# Nanobody substitutions against an immunity 8 family protein

The starting design was a 122-residue nanobody (VHH) with no reliably predicted position on its target, an immunity 8 family protein from Actinomycetes. All structures and binding effects described here were computed, not measured.

Target sequence, possibly a single domain: MRAVLRSAHSSDVDLDTYEPEDPTDDGVWVSLMVGPADGPGEESFDVLVCTPLWLRRVVTEQGPRVGRHHLIVEPLDLGVAVDFLRNQINSVEGPDWPTVGEKIARLGYWEFEDYRPRP

Starting nanobody: QVQLQESGGGLVQPGGSLRLSCSASGSLSSMSLVGWYRQALGKQRELVANIYRSGYTEYIDSVKGRFTISRDNAKNMVYLQMNSLKPEDTAVYFCNAAKYIRGLGYPESEYWGQGTQVTVSS

Folding the sequences together gives this model.
């Protein structure tokens, strides 16, 4: 089973029209809709696309930060970031969807991250 | 908010088939997990089948190969095709839909139908 990136969007900005005030100091949450190549379904994986200056400012103001689910870019160009993420995601494969989902969770915050089936 | 309503239950002989339907008043496409549960008289409610937003399906061992879950997000419908029915399949069947948010480990929201009775007479 192979993963495919179907679409990307942001709850904070419109990815098609967004222009940062400073493209070297910005951070934007991007939701990636990813599904199996051989079916129509999809699940969400969120990535924070950010710049080194944005990270420096956040760490300076808020202290240490765990860097999971971050894509670090310079400058912030959401089209380039999504293209990079597509290449990473479209290379992922595994025996079933939960296994593929766990692999993509290394890149983005999966909607099923820390999901526990009911007893 | 989503409201779920089951239909398709009834009385059937052993070896027979039934198709349960669950209609939703809201969008199922945003639900992380949709499934069927059942509760036999005097027993706790148990999972029967789940279908993930990705289309991945899970079944309990006792129904695997006999039951098939499917979802049609465009019609806001979930189905359970039940074949080769046995008396131990007798129960009230409930439709369930749940939305998960990353990092919680439990559903942000969860909805249940009222249930539909399935009776397999020996």
């Amino acid at each position: 089973m192979r993963a495919v990136l179907r679409s990307a969007h942001s709850s904070d900005v419109d990815l098609d029209t967004y222009e940062p005030e400073d493209p070297t100091d910005d951070g934007v949450w991007v939701s990636l809709m990813v599904g199996p190549a051989d079916g129509p379904g999809e699940e969400s994986f969120d990535v924070l696309v950010c710049t080194p200056l944005w990270l420096r400012r956040v760490v300076t103001e808020q202290g240490p930060r765990v860097g999971r689910h971050h894509l670090i870019v310079e400058p912030l160009d959401l089209g380039v970031a999504v293209d990079f993420l597509r290449n990473q995601i479209n290379s992922v494969e595994g025996p079933d969807w939960p296994t593929v989902g766990e692999k993509i969770a290394r890149l983005g915050y999966w909607e099923f991250e820390d999901y526990r089936p009911r007893p | 908010q989503v409201q779920l309503q089951e239909s398709g239950g009834g009385l059937v002989q052993p070896g027979g088939s039934l198709r349960l339907s669950c209609s939703a008043s809201g969008s199922l496409s945003s639900m992380s997990l949709v499934g069927w549960y059942r509760q036999a008289l005097g027993k706790q409610r148990e999972l029967v089948a789940n279908i993930y937003r990705s289309g991945y399906t899970e079944y309990i061992d006792s129904v695997k190969g006999r039951f098939t879950i499917s979802r049609d997000n465009a019609k806001n419908m979930v189905y359970l095709q039940m074949n080769s029915l046995k008396p131990e399949d007798t129960a009230v069947y409930f439709c369930n839909a749940a939305k998960y948010i990353r990092g919680l480990g439990y559903p942000e929201s969860e909805y249940w139908g009222q249930g539909t009775q399935v009776t397999v007479s020996s």

Each trial was made on the best design so far, called the parent. Substitutions are always in the binder, and numbering runs sequentially along each chain rather than by an antibody scheme.

## Trial 1: N96S/I101L/G103A

The binder bearing N96S/I101L/G103A was predicted to underperform the starting design. Neither had a dependable pose, so no contacts explain the effect of these CDR3 changes. The starting design remained the parent.

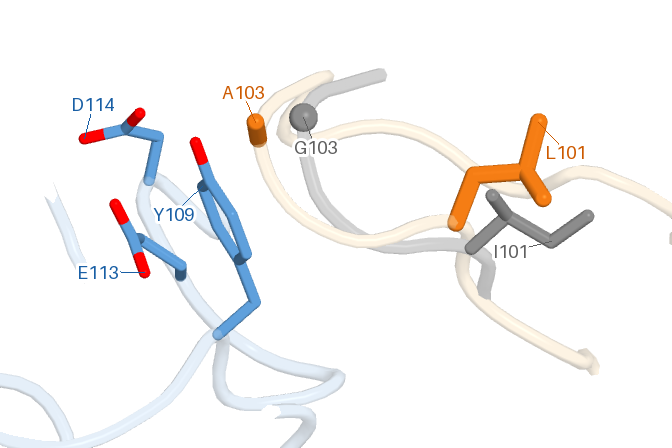
G103A and I101L with target Tyr109, Glu113 and Asp114, showing old side chains in gray, new ones in orange and target residues in blue. These views use one predicted model apiece and draw its polar contacts as dashes; a bond that most other predictions lack is treated as absent in the text.

## Trial 2: S54A

With S54A, the modelled complex seemed more tightly bound, and this variant became the parent. A defined pose emerged, with Ala54 in CDR2 resting against target Glu42, Glu43 and Trp97 and its backbone hydrogen-bonding to Glu43. Only a hydroxyl had been removed, suggesting that a small nonpolar group suited this spot beside the tryptophan ring.

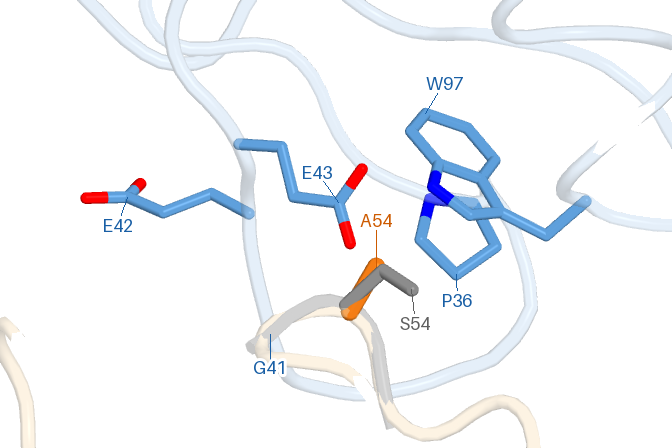
S54A with target Glu42, Glu43 and Trp97.

## Trial 3: R102T

R102T left predicted binding essentially unchanged, and the parent was kept. Arg102 in CDR3 had lain against target Asp46 and Tyr109, forming a salt bridge with the aspartate. Threonine gave up the bridge but touched target Tyr109 and Glu113 and hydrogen-bonded to the backbone of target Trp110, which may have offset the loss.

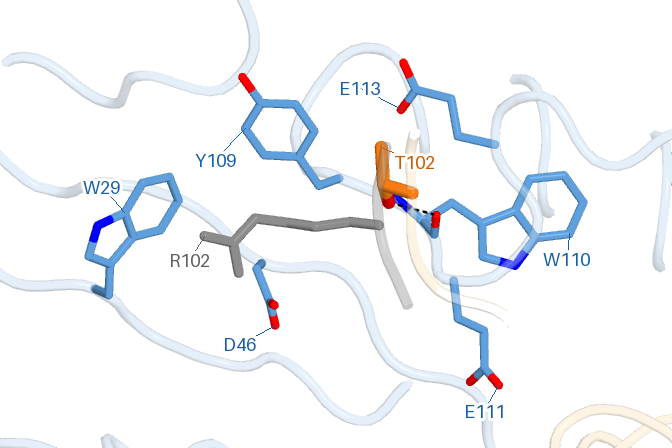
R102T with target Asp46, Tyr109, Trp110 and Glu113.

## Trial 4: Y100A/G103N/G105R

Y100A/G103N/G105R gave much weaker predicted binding and was dropped. In the parent's CDR3, Tyr100 had leaned on target Tyr115, while the glycines only grazed the stretch from target Glu113 to Arg116. The variant had no reliable pose. Losing the aromatic ring was a plausible cause, though the glycine replacements could also have contributed.

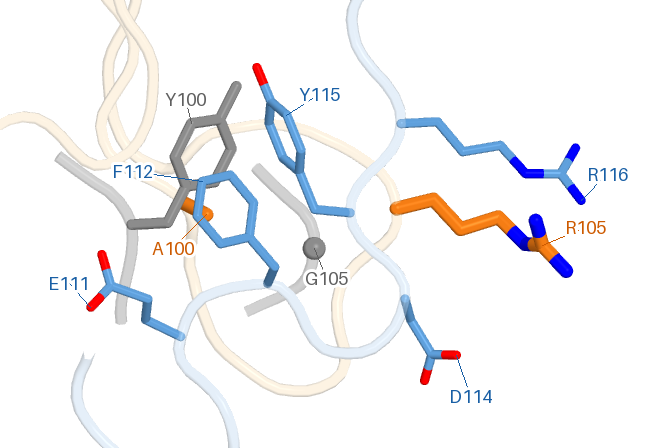
Y100A and G105R with target Glu111, Phe112, Asp114, Tyr115 and Arg116.

## Trial 5: Y56A/I101A/G103A

The binder bearing Y56A/I101A/G103A fell far below the parent in the predictions and was set aside. Tyr56 in CDR2 had covered target Asp96, Trp97 and Pro98, whereas Ile101 and Gly103 had hardly met the target. Aromatic rings pack well against tryptophan and proline, so trimming Tyr56 was the likeliest reason that no settled pose remained, although it was not tested alone.

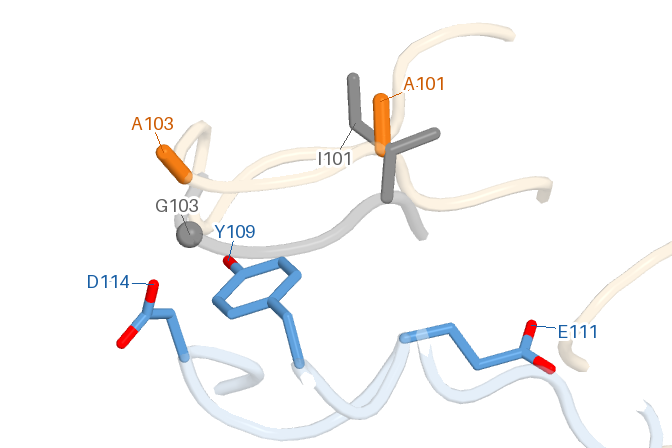
I101A and G103A with target Tyr109, Glu111 and Asp114.

## Trial 6: S32K/Y52S/G105H/E110L

With S32K/Y52S/G105H/E110L, the modelled complex seemed far more loosely bound, and the parent stayed. Ser32 in CDR1 had hydrogen-bonded to target Glu111 and, like Tyr52 in CDR2, touched target Phe112. The binder's Glu110 had formed a salt bridge with target Arg118, while Gly105 was peripheral. The variant's placement was uncertain, and no one substitution could be blamed.

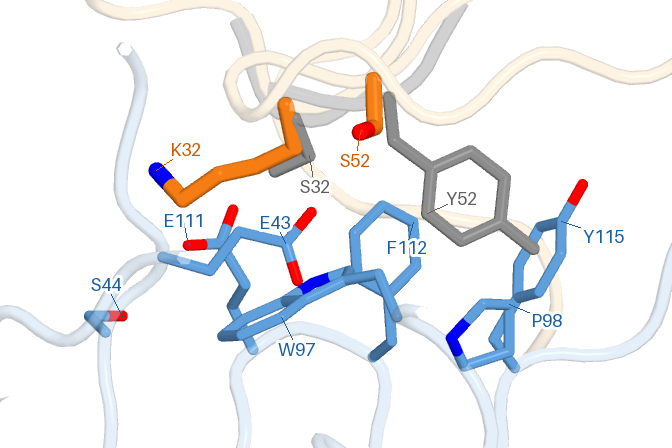
S32K and Y52S, laid onto the parent's pose, with target Glu111, Phe112 and Tyr115.

## Trial 7: S32Q/R53Y/G103Q/G105D

S32Q/R53Y/G103Q/G105D pushed predicted binding sharply downward and was not kept. Arg53 in CDR2 had rested on target Glu43 and formed a salt bridge with target Glu111, which Ser32 also bonded. Tyrosine removed the positive charge, and glutamine may have been too long to stand in for serine. Either could explain the loss of a clear pose, as could replacing the flexible glycines.

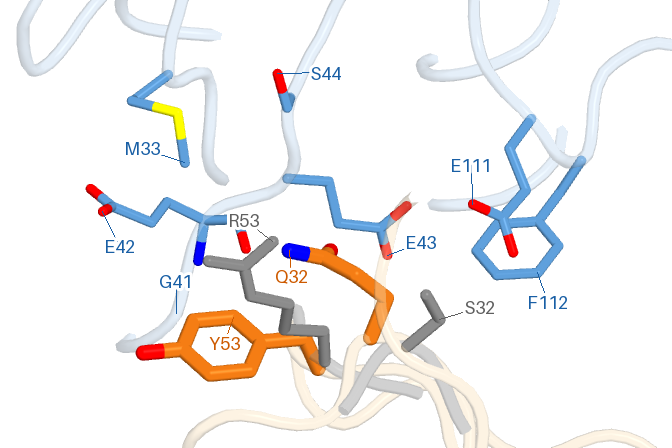
S32Q and R53Y with target Glu43, Glu111 and Phe112.

## Trial 8: R53L

The R53L binder was predicted to bind far more loosely, so the parent was retained. This change alone left the pose unresolved. Leucine offered a hydrocarbon surface but could not pair with target Glu111, suggesting that this acidic patch needed arginine's charge and reach.

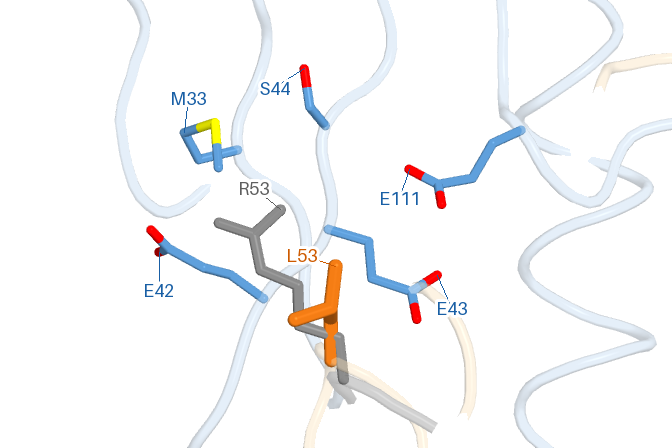
R53L with target Glu42, Glu43 and Glu111.

## Trial 9: S32I/G105T/E110D

The binder bearing S32I/G105T/E110D was predicted to underperform the parent by a wide margin and was discarded. No trustworthy pose remained. Isoleucine lacked the hydroxyl that had bonded to target Glu111, the shorter aspartate may have fallen short of target Arg118, and threonine may have stiffened CDR3. Every larger residue tried at position 32 had now accompanied a steep loss, though never on its own.

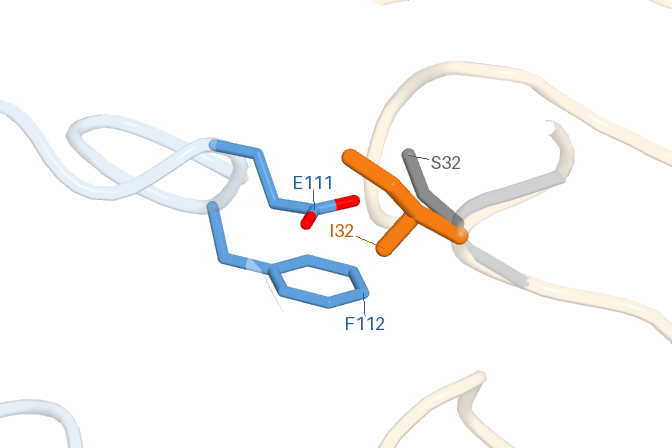
S32I, laid onto the parent's pose, with target Glu111 and Phe112.

## Trial 10: Y100F/G103M/L104H

With Y100F/G103M/L104H, the modelled complex seemed much more tightly bound, and this became the parent. Where Tyr100 had met only target Tyr115, Phe100 also reached target Glu111 and Phe112. Gly103 and Leu104 had offered little contact, but Met103 now lay against target Trp29 and Tyr109, with His104 also on Trp29. Broader coverage of aromatic surface probably helped, although the credit could not be divided.

Elsewhere, the binder's Asn50 and Tyr52 engaged target Tyr115, and Arg102 lost packing but gained a hydrogen bond to target Ser31. The binder's Glu110 lost its salt bridge to target Arg118, which therefore looked dispensable.

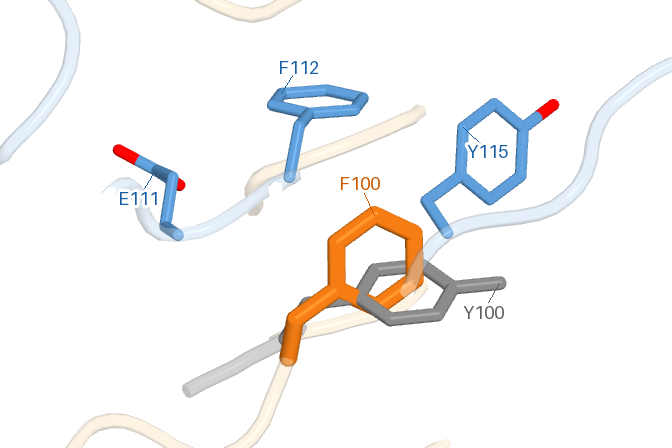
Y100F with target Glu111, Phe112 and Tyr115.

## Trial 11: Y52K/I101F/R102N

Y52K/I101F/R102N lowered predicted binding greatly and was not carried forward. Tyr52 had spanned target Glu43, Trp97, Pro98, Phe112 and Tyr115, but lysine kept only Phe112 and Tyr115, and the binder's Tyr56 also left Trp97. Asn102 merely brushed target Tyr109, giving up arginine's bonds to target Ser31, Ser44 and Asp46. Phe101 found no lasting contact. New contacts from Met103 to target Asp46 and from the binder's Glu110 to target Arg118 apparently did not compensate.

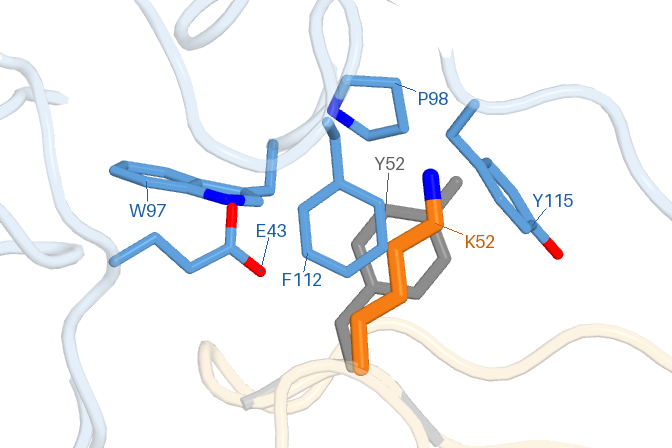
Y52K with target Glu43, Trp97, Pro98, Phe112 and Tyr115.

## Trial 12: A54W/E58V/R102V

The A54W/E58V/R102V binder was expected to bind far more weakly, and the parent stood. The variant lacked a dependable pose. Ala54 had fitted against target Glu42, Glu43 and Trp97, where tryptophan was probably too bulky. Valine also removed the polar bonds of Arg102, while Glu58 had only skimmed target Tyr115 and Pro117, so crowding was a likely but unproven cause.

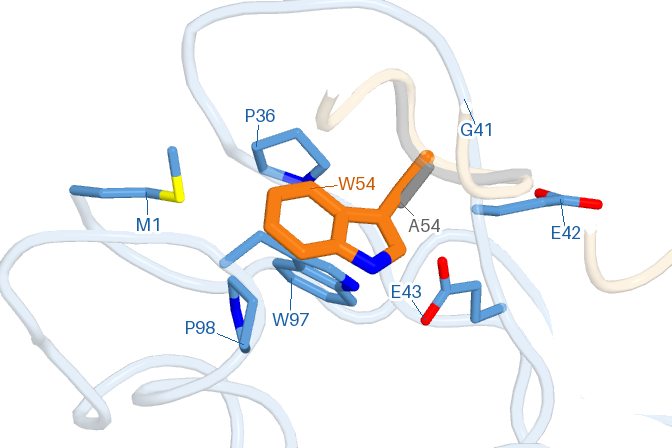
A54W, laid onto the parent's pose, with target Glu42, Glu43 and Trp97.

## Trial 13: L28I/Y52R/I101R

The binder bearing L28I/Y52R/I101R was predicted to outperform the parent and replaced it. Arg52 kept only target Phe112 and Tyr115 from the tyrosine's contacts, and the binder's Asn50 lost its bond to Tyr115. However, Arg53 gained packing and a backbone-to-backbone hydrogen bond with target Glu42. Position 28 stayed off the interface, and position 101 remained marginal.

Lys52 had touched the same target residues in a much poorer variant, so the contacts at position 52 did not explain the gain. Arginine's flat guanidinium group may stack better on aromatic rings, but the accompanying substitutions also differed.

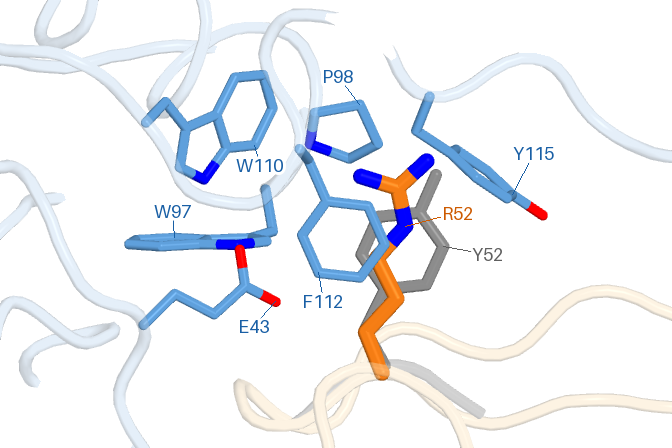
Y52R with target Glu43, Trp97, Pro98, Phe112 and Tyr115.

## Trial 14: M31I/A98V/R102T/G105D

With M31I/A98V/R102T/G105D, the modelled complex seemed more tightly bound, and it became the parent. Positions 31, 98 and 105 made no persistent target contact before or after. Thr102 lost arginine's hydrogen bonds and salt bridge and only grazed target Ser44, Asp46 and Tyr109. Framework Leu47 gained contact with target Arg118, while Arg53 picked up target Glu43 and lost its backbone bond to Glu42. These contacts did not clearly account for the improvement, which may have come from a change in loop shape.

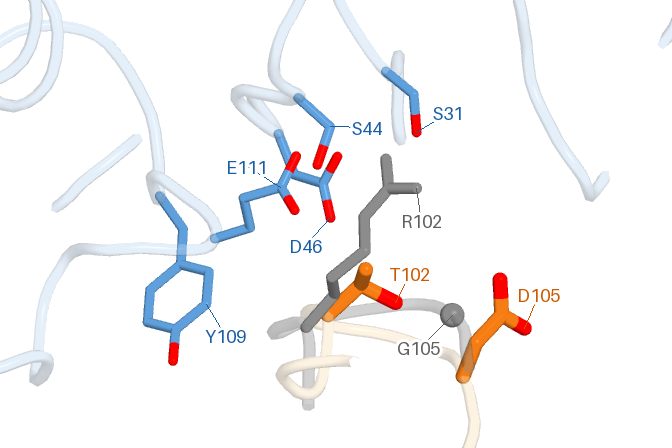
R102T and G105D with target Ser31, Ser44, Asp46 and Tyr109.

## Trial 15: R52I/R53G/Y56N

R52I/R53G/Y56N cut predicted binding drastically, and the parent was kept. In CDR2, Arg52 had covered target Pro98, Phe112 and Tyr115, Arg53 had engaged target Glu42, Glu43 and Glu111, and Tyr56 had rested on target Trp97 and Pro98. With these large side chains gone, no clear pose was found. The earlier R53L result suggested that losing Arg53 could have been enough.

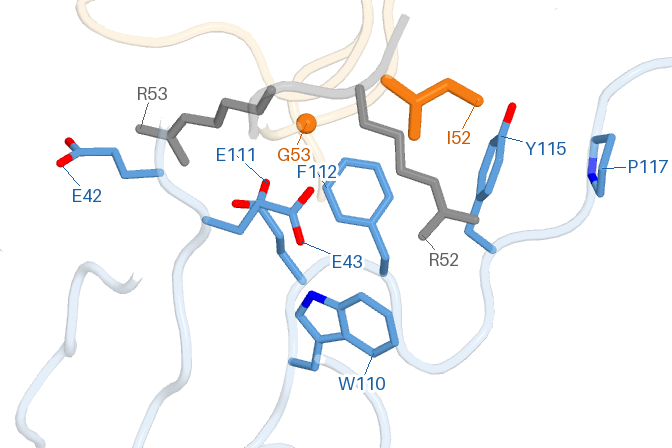
R52I and R53G with target Glu42, Glu43, Glu111, Phe112 and Tyr115.

## The resulting design

The best design came from trial 14 and carried L28I/M31I/Y52R/S54A/A98V/Y100F/I101R/R102T/G103M/L104H/G105D. It had a confidently modelled interface and was predicted to bind far better than the starting design.

Final sequence: QVQLQESGGGLVQPGGSLRLSCSASGSISSISLVGWYRQALGKQRELVANIRRAGYTEYIDSVKGRFTISRDNAKNMVYLQMNSLKPEDTAVYFCNAVKFRTMHDYPESEYWGQGTQVTVSS

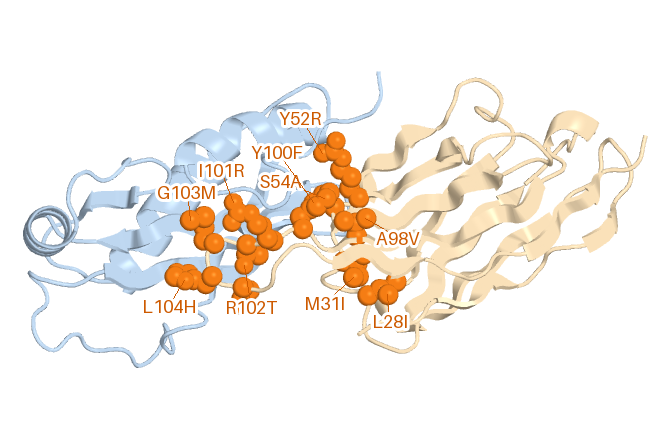
The whole final complex, with the target in pale blue, the binder in pale orange and side chains that differ from the start as orange spheres.

## What this target wants from a binder

The predictions favored a long, positively charged side chain at binder position 53, with arginine pairing with target Glu111 and lying along Glu42 and Glu43. Next to it they favored a small nonpolar residue, Ala54, against target Trp97, with a backbone hydrogen bond to target Glu43. These preferences were the best supported, since each was tested by a single substitution.

Evidence for the rest came from combined substitutions and modelled contacts. Target Phe112 and Tyr115 were covered by the aromatic Phe100, the aliphatic Leu33 and the long Arg52, while the small, polar Ser32 bonded to target Glu111. The ring of Tyr56 suited target Trp97 and Pro98. Flexible, nonpolar Met103 lay across target Trp29, Asp46 and Tyr109, with a backbone bond to Asp46, and the ring of His104 joined it on Trp29. Framework Leu47 added contact with target Arg118.

The predictions argued against removing the charge at position 53 and, less conclusively, against enlarging positions 32 or 54 or stripping the rings from 56 or 100. Salt bridges were not equally valuable: designs improved while losing those from binder positions 102 and 110, but every variant without Arg53 fared far worse.